# Editing a minibinder against a Nocardia DNA-binding protein

The target was a sigma factor-like helix-turn-helix DNA-binding protein from Nocardia, possibly a single domain of it.

Target sequence: MIKRQLAEVLTGLTDREARVIALRFGLDGADPKTLDEIGKTYGFSRERARQIEAKGMAKLRRPGRVKALEGLLG

Starting binder: PSDEEIEEYLEDVYYIGFILVGNVKKLKRGEKIKASEEMLKFVLRGFLKLAERAIRVARKLLKRMPGSKLVKAYIKAFKKYYEIIKKAV

Predicted structure:
């Protein structure tokens, strides 16, 4: 098997965090999903899906990335 | 959605794009990445659609906040990400 998990593209995230974020933002090629739909897919609450998304997004906000946007504001 | 919710959405898209462009730059430098090139391109094609949506949302917000340097910066970043990524897919 040659396919990689989404977490290998979105480095630093768990597989679940990467999957939730990909579904949320449509990175899997389909239309973006609501948190309710993601929760139904995985068998957990909308609030749990929100917590997973928030945790994954916090990991993506590493300091070096903020510096790049500040340069554009500049 | 509120203006703050829209700004949070744009910020999230910005960070996703930053990571993906980082992977594209690694490949251009001849560096190895964990993901296969096939998987990366699949995700990159999804991001092109996301960036188009994010630009439309940001332009709508900019009409309500025409002096917003932050929203203008997001639009500029998304256009830059779009061009870099389009060449890589």
């Amino acid at each position: 098997m040659i396919k990689r998990q989404l977490a290998e593209v979105l480095t630093g995230l768990t597989d679940r965090e990467a999957r939730v974020i990909a579904l949320r933002f449509g990175l899997d090629g389909a239309d973006p999903k609501t948190l309710d739909e993601i929760g139904k897919t995985y068998g957990f609450s909308r609030e749990r899906a929100r917590q997973i998304e928030a945790k994954g997004m916090a990991k993506l906000r590493r300091p070096g990335r903020v510096k790049a946007l500040e340069g554009l504001l500049g | 959605p509120s203006d703050e919710e829209i700004e949070e959405y744009l910020e999230d898209v910005y960070y996703i794009g930053f990571i993906l462009v980082g992977n594209v730059k690694k490949l251009k430098r001849g560096e190895k990445i964990k993901a296969s090139e096939e998987m990366l391109k699949f995700v990159l094609r999804g991001f092109l659609k996301l960036a188009e949506r994010a630009i439309r949302v940001a332009r709508k917000l900019l009409k309500r906040m025409p002096g917003s340097k932050l929203v203008k910066a997001y639009i500029k970043a998304f256009k830059k990400y779009y061009e870099i990524i389009k060449k890589a897919v």

All structures and binding effects here are computed predictions, and experiments might show something different.

## Step 1: Asp12 to Thr, Leu20 to Phe

Changing Asp12 to Thr and Leu20 to Phe in the binder's first helix had a strongly negative predicted effect. Asp12 had formed a salt bridge with target Arg61 and rested against target Phe25 and Met57, while Leu20 only grazed the target. The edited binder could not be placed reliably, so lost charge and added bulk both remained possible causes. The starting design stayed as the current lead.

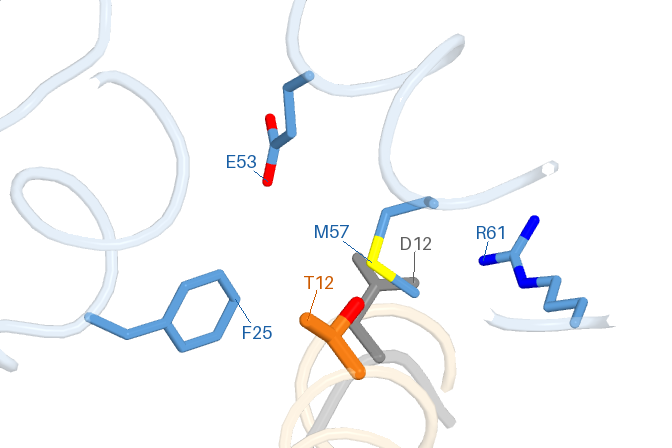
Asp12 to Thr, with the old side chain gray, the new one orange, and target Phe25, Glu53, Met57 and Arg61 blue. Only one of the repeated predictions is pictured each time, with dashes for its possible hydrogen bonds; only those that persist from model to model count as bonds in the text.

## Step 2: Val13 to Ile, Leu50 to Gln

For Val13 to Ile in helix 1 with Leu50 to Gln in helix 2, the predicted effect was negative. Both positions still touched target Phe25, and Gln50 also reached target Pro32, but binder Arg53 lost its hydrogen bond to the Phe25 backbone. A polar amide may have suited this aromatic patch less well than leucine.

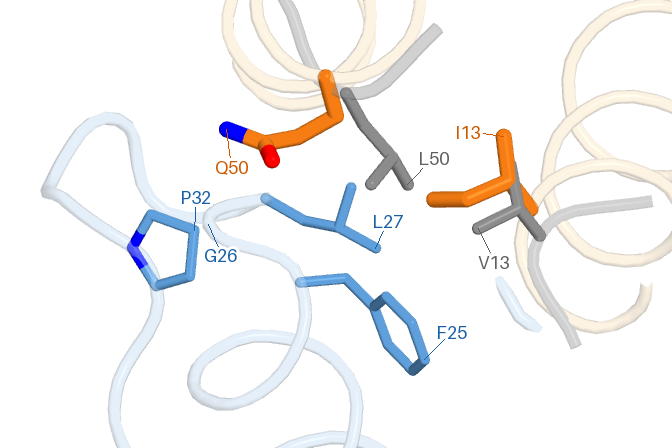
Leu50 to Gln and Val13 to Ile, with target Phe25, Leu27 and Pro32.

## Step 3: Phe47 to Ile

The single helix 2 edit Phe47 to Ile produced a large negative predicted effect. Both side chains lay against target Leu27, which binder Ile16 now also reached, so the contacts did not explain the drop. Perhaps the smaller, branched isoleucine filled the space less well than a flat ring.

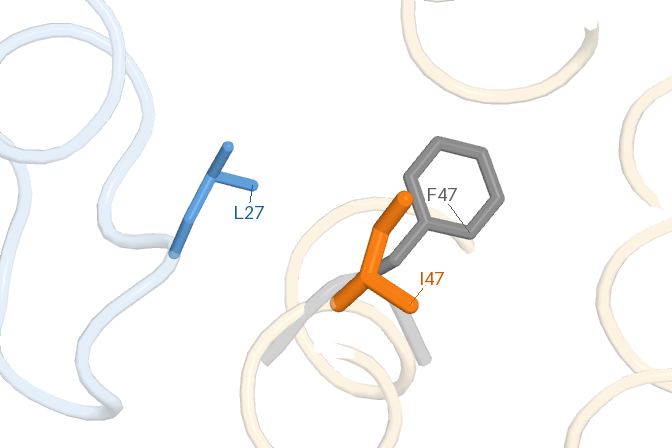
Phe47 to Ile beside target Leu27.

## Step 4: Phe42 to Leu, Arg53 to Pro

Phe42 to Leu and Arg53 to Pro, both in helix 2, were together predicted to have a negative effect. Leu42 kept the contact with target Asp28, but Pro53 lost arginine's hold on the target's Phe25 backbone and Pro32. Binder Phe47 also left target Leu27. Proline lacks a backbone hydrogen bond donor and may have disturbed the helix.

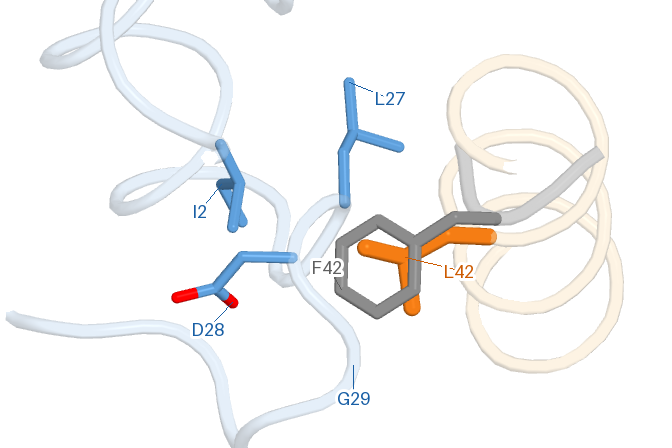
Phe42 to Leu, with target Ile2, Leu27 and Asp28.

## Step 5: Ala35 to Glu

In the loop before helix 2, Ala35 to Glu gave a negative predicted effect. Alanine had nestled against target Glu8 and Val9, whereas glutamate only brushed target Gln5, and binder Lys34 lost contact with Glu8. A longer, acidic side chain was probably awkward beside the target's own glutamate.

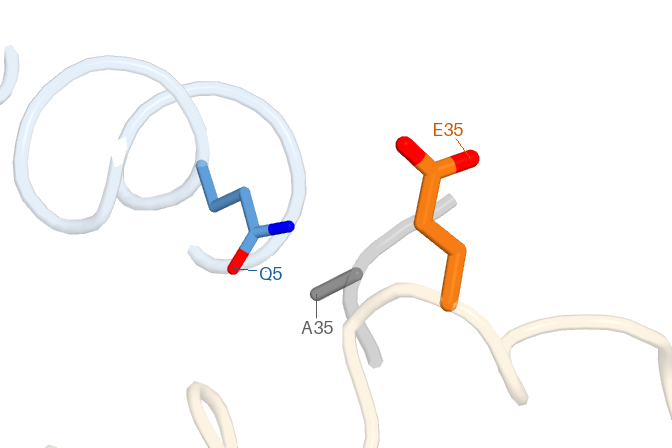
Ala35 to Glu near target Gln5, with the old binder overlaid on the new pose.

## Step 6: Tyr9 to Trp

Tyr9 to Trp in helix 1 had an essentially neutral predicted effect and was not kept. Either ring rested on target Phe25, suggesting room for a larger aromatic. Binder Arg53 lost its contacts with target Phe25 and Pro32, with no evident net cost.

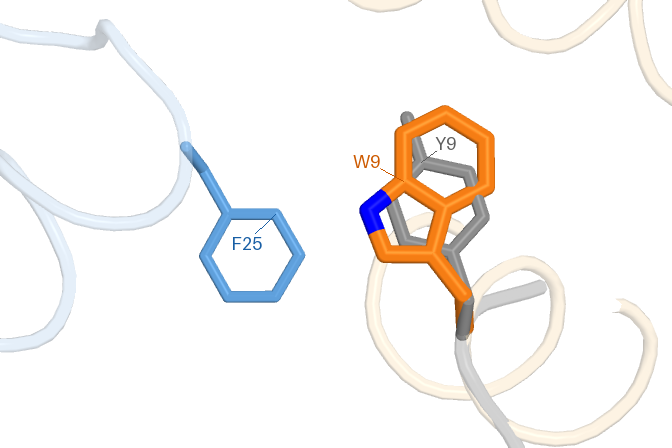
Tyr9 to Trp beside target Phe25.

## Step 7: Tyr9 to Gly, Leu40 to Ala

When Tyr9 to Gly in helix 1 was paired with Leu40 to Ala in helix 2, the predicted effect was strongly negative. No dependable binding arrangement emerged. Glycine removed the ring that had met target Phe25, and it also tends to destabilize helices. Leu40 had hardly reached target Val9, but might have supported the binder's fold.

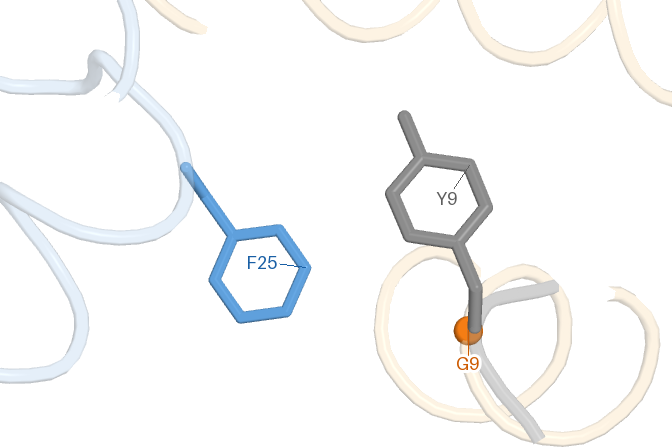
Tyr9 to Gly, with target Phe25.

## Step 8: Glu11 to Asp, Ile16 to Met, Lys76 to Glu

Combining Glu11 to Asp and Ile16 to Met in helix 1 with Lys76 to Glu in helix 3 had a large negative predicted effect. Asp11 gained a salt bridge to target Arg61, while position 76 lost a marginal contact with target Leu72. Met16 still touched target Phe25 but, unlike isoleucine, missed target Met57. That lost packing may have outweighed the new charge pair.

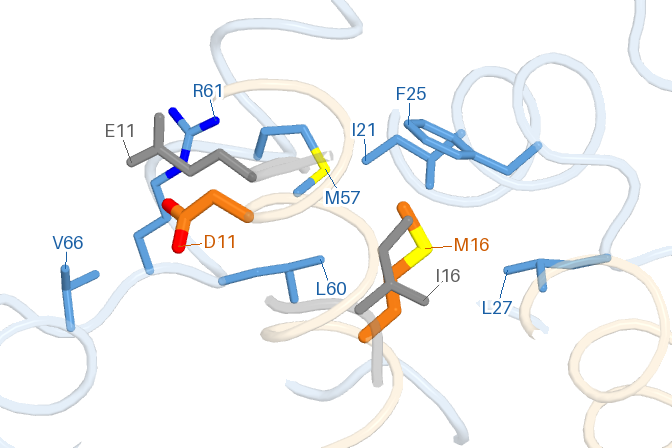
Ile16 to Met and Glu11 to Asp, with target Phe25, Met57 and Arg61.

## Step 9: Tyr15 to Phe, Asn23 to His

For Tyr15 to Phe and Asn23 to His, both in helix 1, the predicted effect was positive, and this design became the current lead. Phe15 kept target Arg61 and Arg65 as neighbors and traded target Leu60 for Ala68 and Leu69. His23 preserved the hydrogen bond to the backbone of target Val9 and added packing against that residue. Removing a hydroxyl near nonpolar side chains and adding a ring beside valine could each have helped.

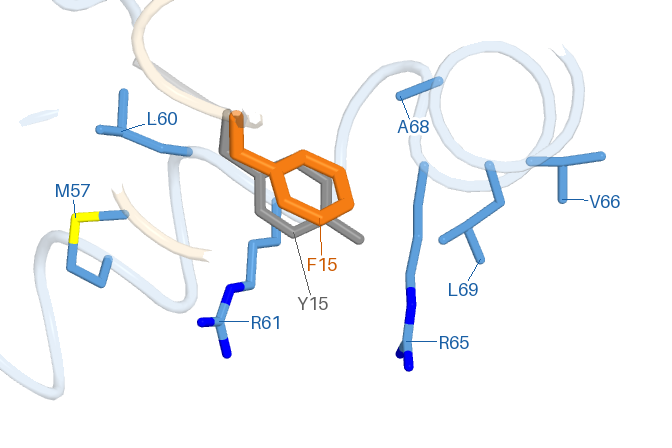
Tyr15 to Phe among target Leu60, Arg61, Arg65, Ala68 and Leu69.

## Step 10: Glu11 to Arg, Ala35 to Gly, Lys49 to Asp

Glu11 to Arg in helix 1, Ala35 to Gly in the loop and Lys49 to Asp in helix 2 had a strongly negative predicted effect. Arg11 turned a salt bridge with target Arg61 into a meeting of like charges. Gly35 gave up most of alanine's contact with target Glu8 and Val9, and position 49 lost a faint touch on target Gly29. Repulsion and a looser loop were both plausible causes.

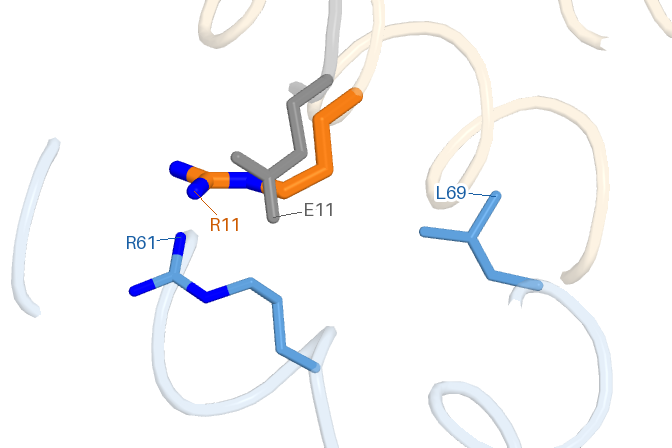
Glu11 to Arg, with target Arg61 and Leu69.

## Step 11: Met39 to Leu, Phe47 to Asn

Within helix 2, Met39 to Leu plus Phe47 to Asn brought a large negative predicted effect. Leu39 retained target Val9 and added Gln5, but Asn47 scarcely reached target Leu27. Binder Glu11 also lost its salt bridge to target Arg61. Read alongside step 3, this pointed to the missing Phe47 ring as the likelier cause.

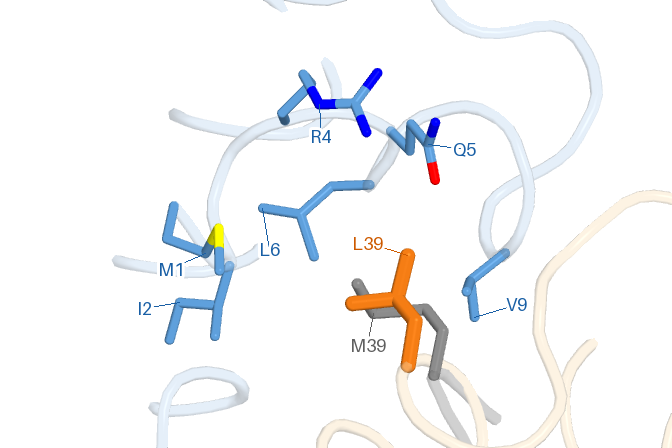
Met39 to Leu, with target Arg4, Gln5, Leu6 and Val9.

## Step 12: Tyr14 to Phe, His23 to Arg, Leu50 to Met

With Tyr14 to Phe and His23 to Arg in helix 1 and Leu50 to Met in helix 2, the predicted effect was strongly negative. Phe14 stayed against target Ala68 and Leu72 without tyrosine's hydrogen bonds to their backbones. Arg23 bonded to the backbone of target Glu8 and Val9 but lost histidine's packing. Met50 reached target Leu27 as binder Phe47 lost it, possibly reflecting competition for that surface.

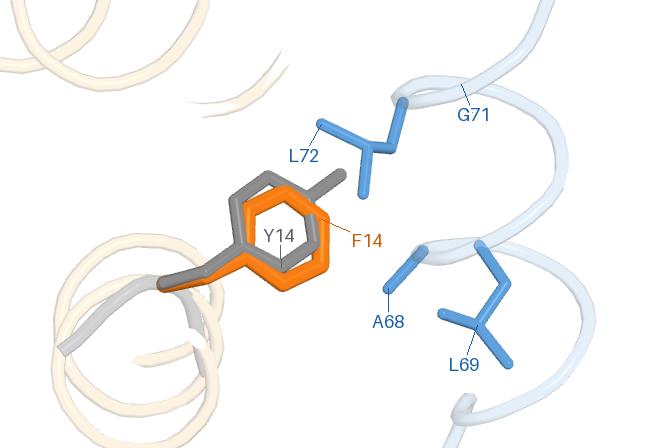
Tyr14 to Phe near target Ala68, Leu69 and Leu72.

## Step 13: Phe18 to Leu, Ile19 to Thr, Ala73 to Val

The predicted effect of Phe18 to Leu and Ile19 to Thr in helix 1, with Ala73 to Val in helix 3, was about neutral, leaving the current lead in place. Position 18 shifted from target Gly64, Lys67 and Ala68 to Arg65, to which Thr19 made a hydrogen bond. Val73 added target Leu73, while binder Tyr14 lost target Ala68. Gains and losses may have cancelled.

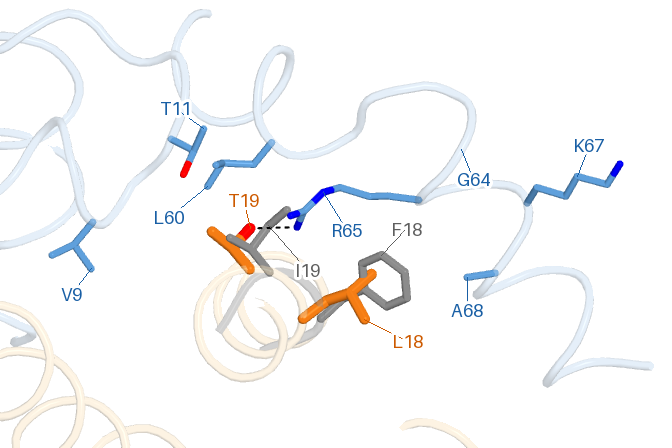
Ile19 to Thr and Phe18 to Leu, with target Leu60, Arg65 and Ala68.

## Step 14: Tyr14 to Phe, Ile19 to Val, Met39 to Asp

Tyr14 to Phe and Ile19 to Val in helix 1, with Met39 to Asp in helix 2, had a positive predicted effect, and all three joined the current lead. Val19 settled against target Leu60, which isoleucine had only skimmed, perhaps because the shorter side chain fitted better. Yet Phe14 again lacked tyrosine's hydrogen bonds, and Asp39 and His23 lost packing on target Val9, so the contacts explained little of the gain. Tyr14 to Phe had also appeared in step 12, a reminder that a group's outcome cannot be assigned to each member.

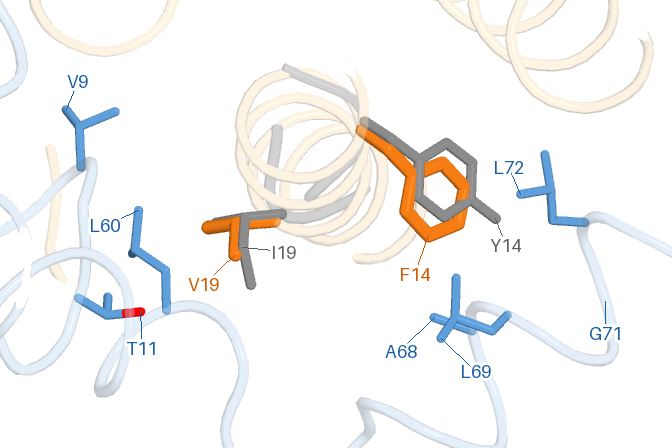
Tyr14 to Phe and Ile19 to Val, with target Val9, Leu60, Ala68 and Leu72.

## Step 15: Ala35 to Pro

The loop edit Ala35 to Pro was roughly neutral in predicted effect and was not carried forward. Proline met target Glu8 and Val9 just as alanine had, suggesting that the site accepted compact, nonpolar side chains.

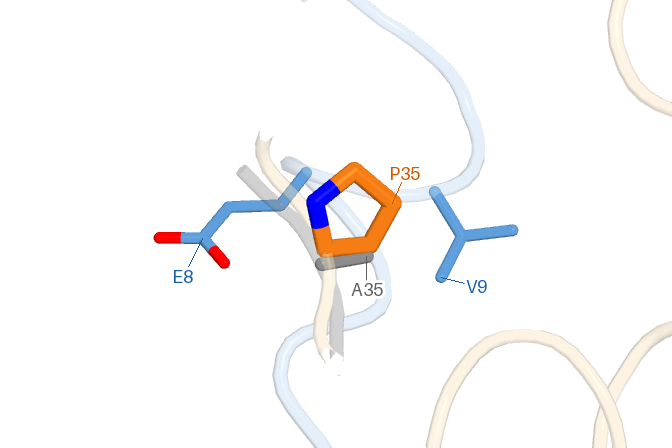
Ala35 to Pro beside target Glu8 and Val9.

## Step 16: Ala73 to Met

On its own, Ala73 to Met in helix 3 gave a positive predicted effect and entered the current lead. Alanine had touched target Leu72, whereas methionine reached target Arg65 and Leu69. Binder Glu11 gained a salt bridge to that arginine, and binder Phe14 and Phe15 shifted from target Leu72 and Leu69 to Arg65 and Leu60, respectively. The long, flexible side chain probably helped the binder settle against this target helix.

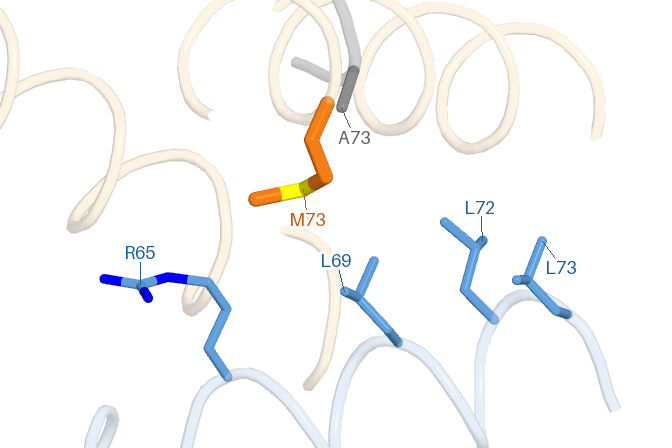
Ala73 to Met, with target Arg65, Leu69, Leu72 and Leu73.

## Step 17: Phe18 to Ala, Lys25 to Arg, Phe42 to Arg

Changing Phe18 to Ala and Lys25 to Arg in helix 1 and Phe42 to Arg in helix 2 had a strongly negative predicted effect, so the edits were dropped. Phe18 had covered target Pro63 and Ala68, Lys25 had bonded to the backbone of target Gly71, and Phe42 had leaned on target Arg4 and Asp28. All three replacements made only glancing contacts, and binder Glu11 lost its bridge to target Arg65. These losses probably added up.

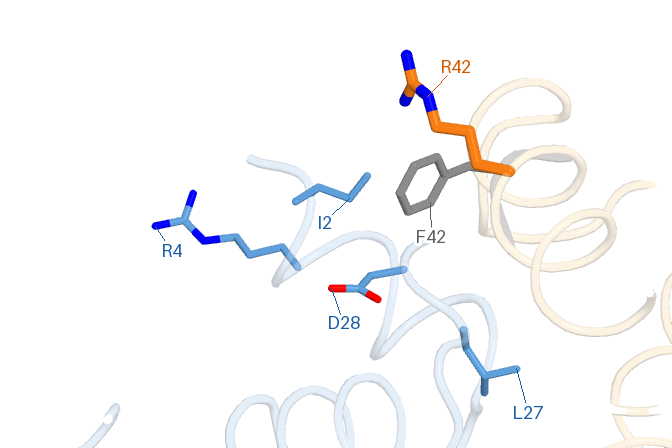
Phe42 to Arg, with target Ile2, Arg4, Leu27 and Asp28.

## What the predictions favor

The best design came from step 16 and carried Tyr14 to Phe, Tyr15 to Phe, Ile19 to Val, Asn23 to His, Met39 to Asp and Ala73 to Met. Their combined predicted effect was strongly positive relative to the start, and the interface was modelled with confidence.

Final binder: PSDEEIEEYLEDVFFIGFVLVGHVKKLKRGEKIKASEEDLKFVLRGFLKLAERAIRVARKLLKRMPGSKLVKMYIKAFKKYYEIIKKAV

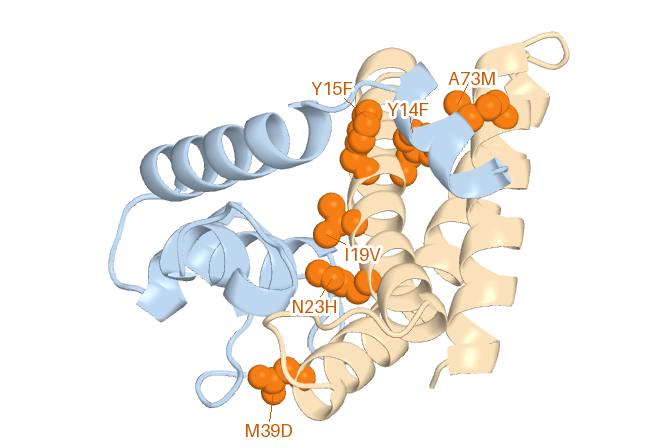
The final complex, with the target pale blue, the binder pale orange and side chains that differ from the start as orange spheres.

The predictions favor a largely hydrophobic cradle for target Phe25 and Leu27, built from an aromatic at binder position 9, aliphatic side chains at 13, 16 and 50, and especially Phe47. Along target Leu60 to Leu69, they favor binder Met73 with phenylalanines at 14, 15 and 18, although those rings were only edited in groups. Beside target Val9, they favor a compact alanine or proline at binder position 35, accompanied in the best design by His23.

Acidic side chains appear to suit the target's arginines. In the final model, binder Glu11 paired with target Arg65, binder Asp12 with target Arg61, and binder Glu38 and Asp39 with target Arg4.

The clearest things to avoid are a smaller side chain at binder position 47 and glutamate at 35. Grouped edits also argue, less directly, against arginine at 11, glycine at 9, proline at 53 and removing the ring at 42.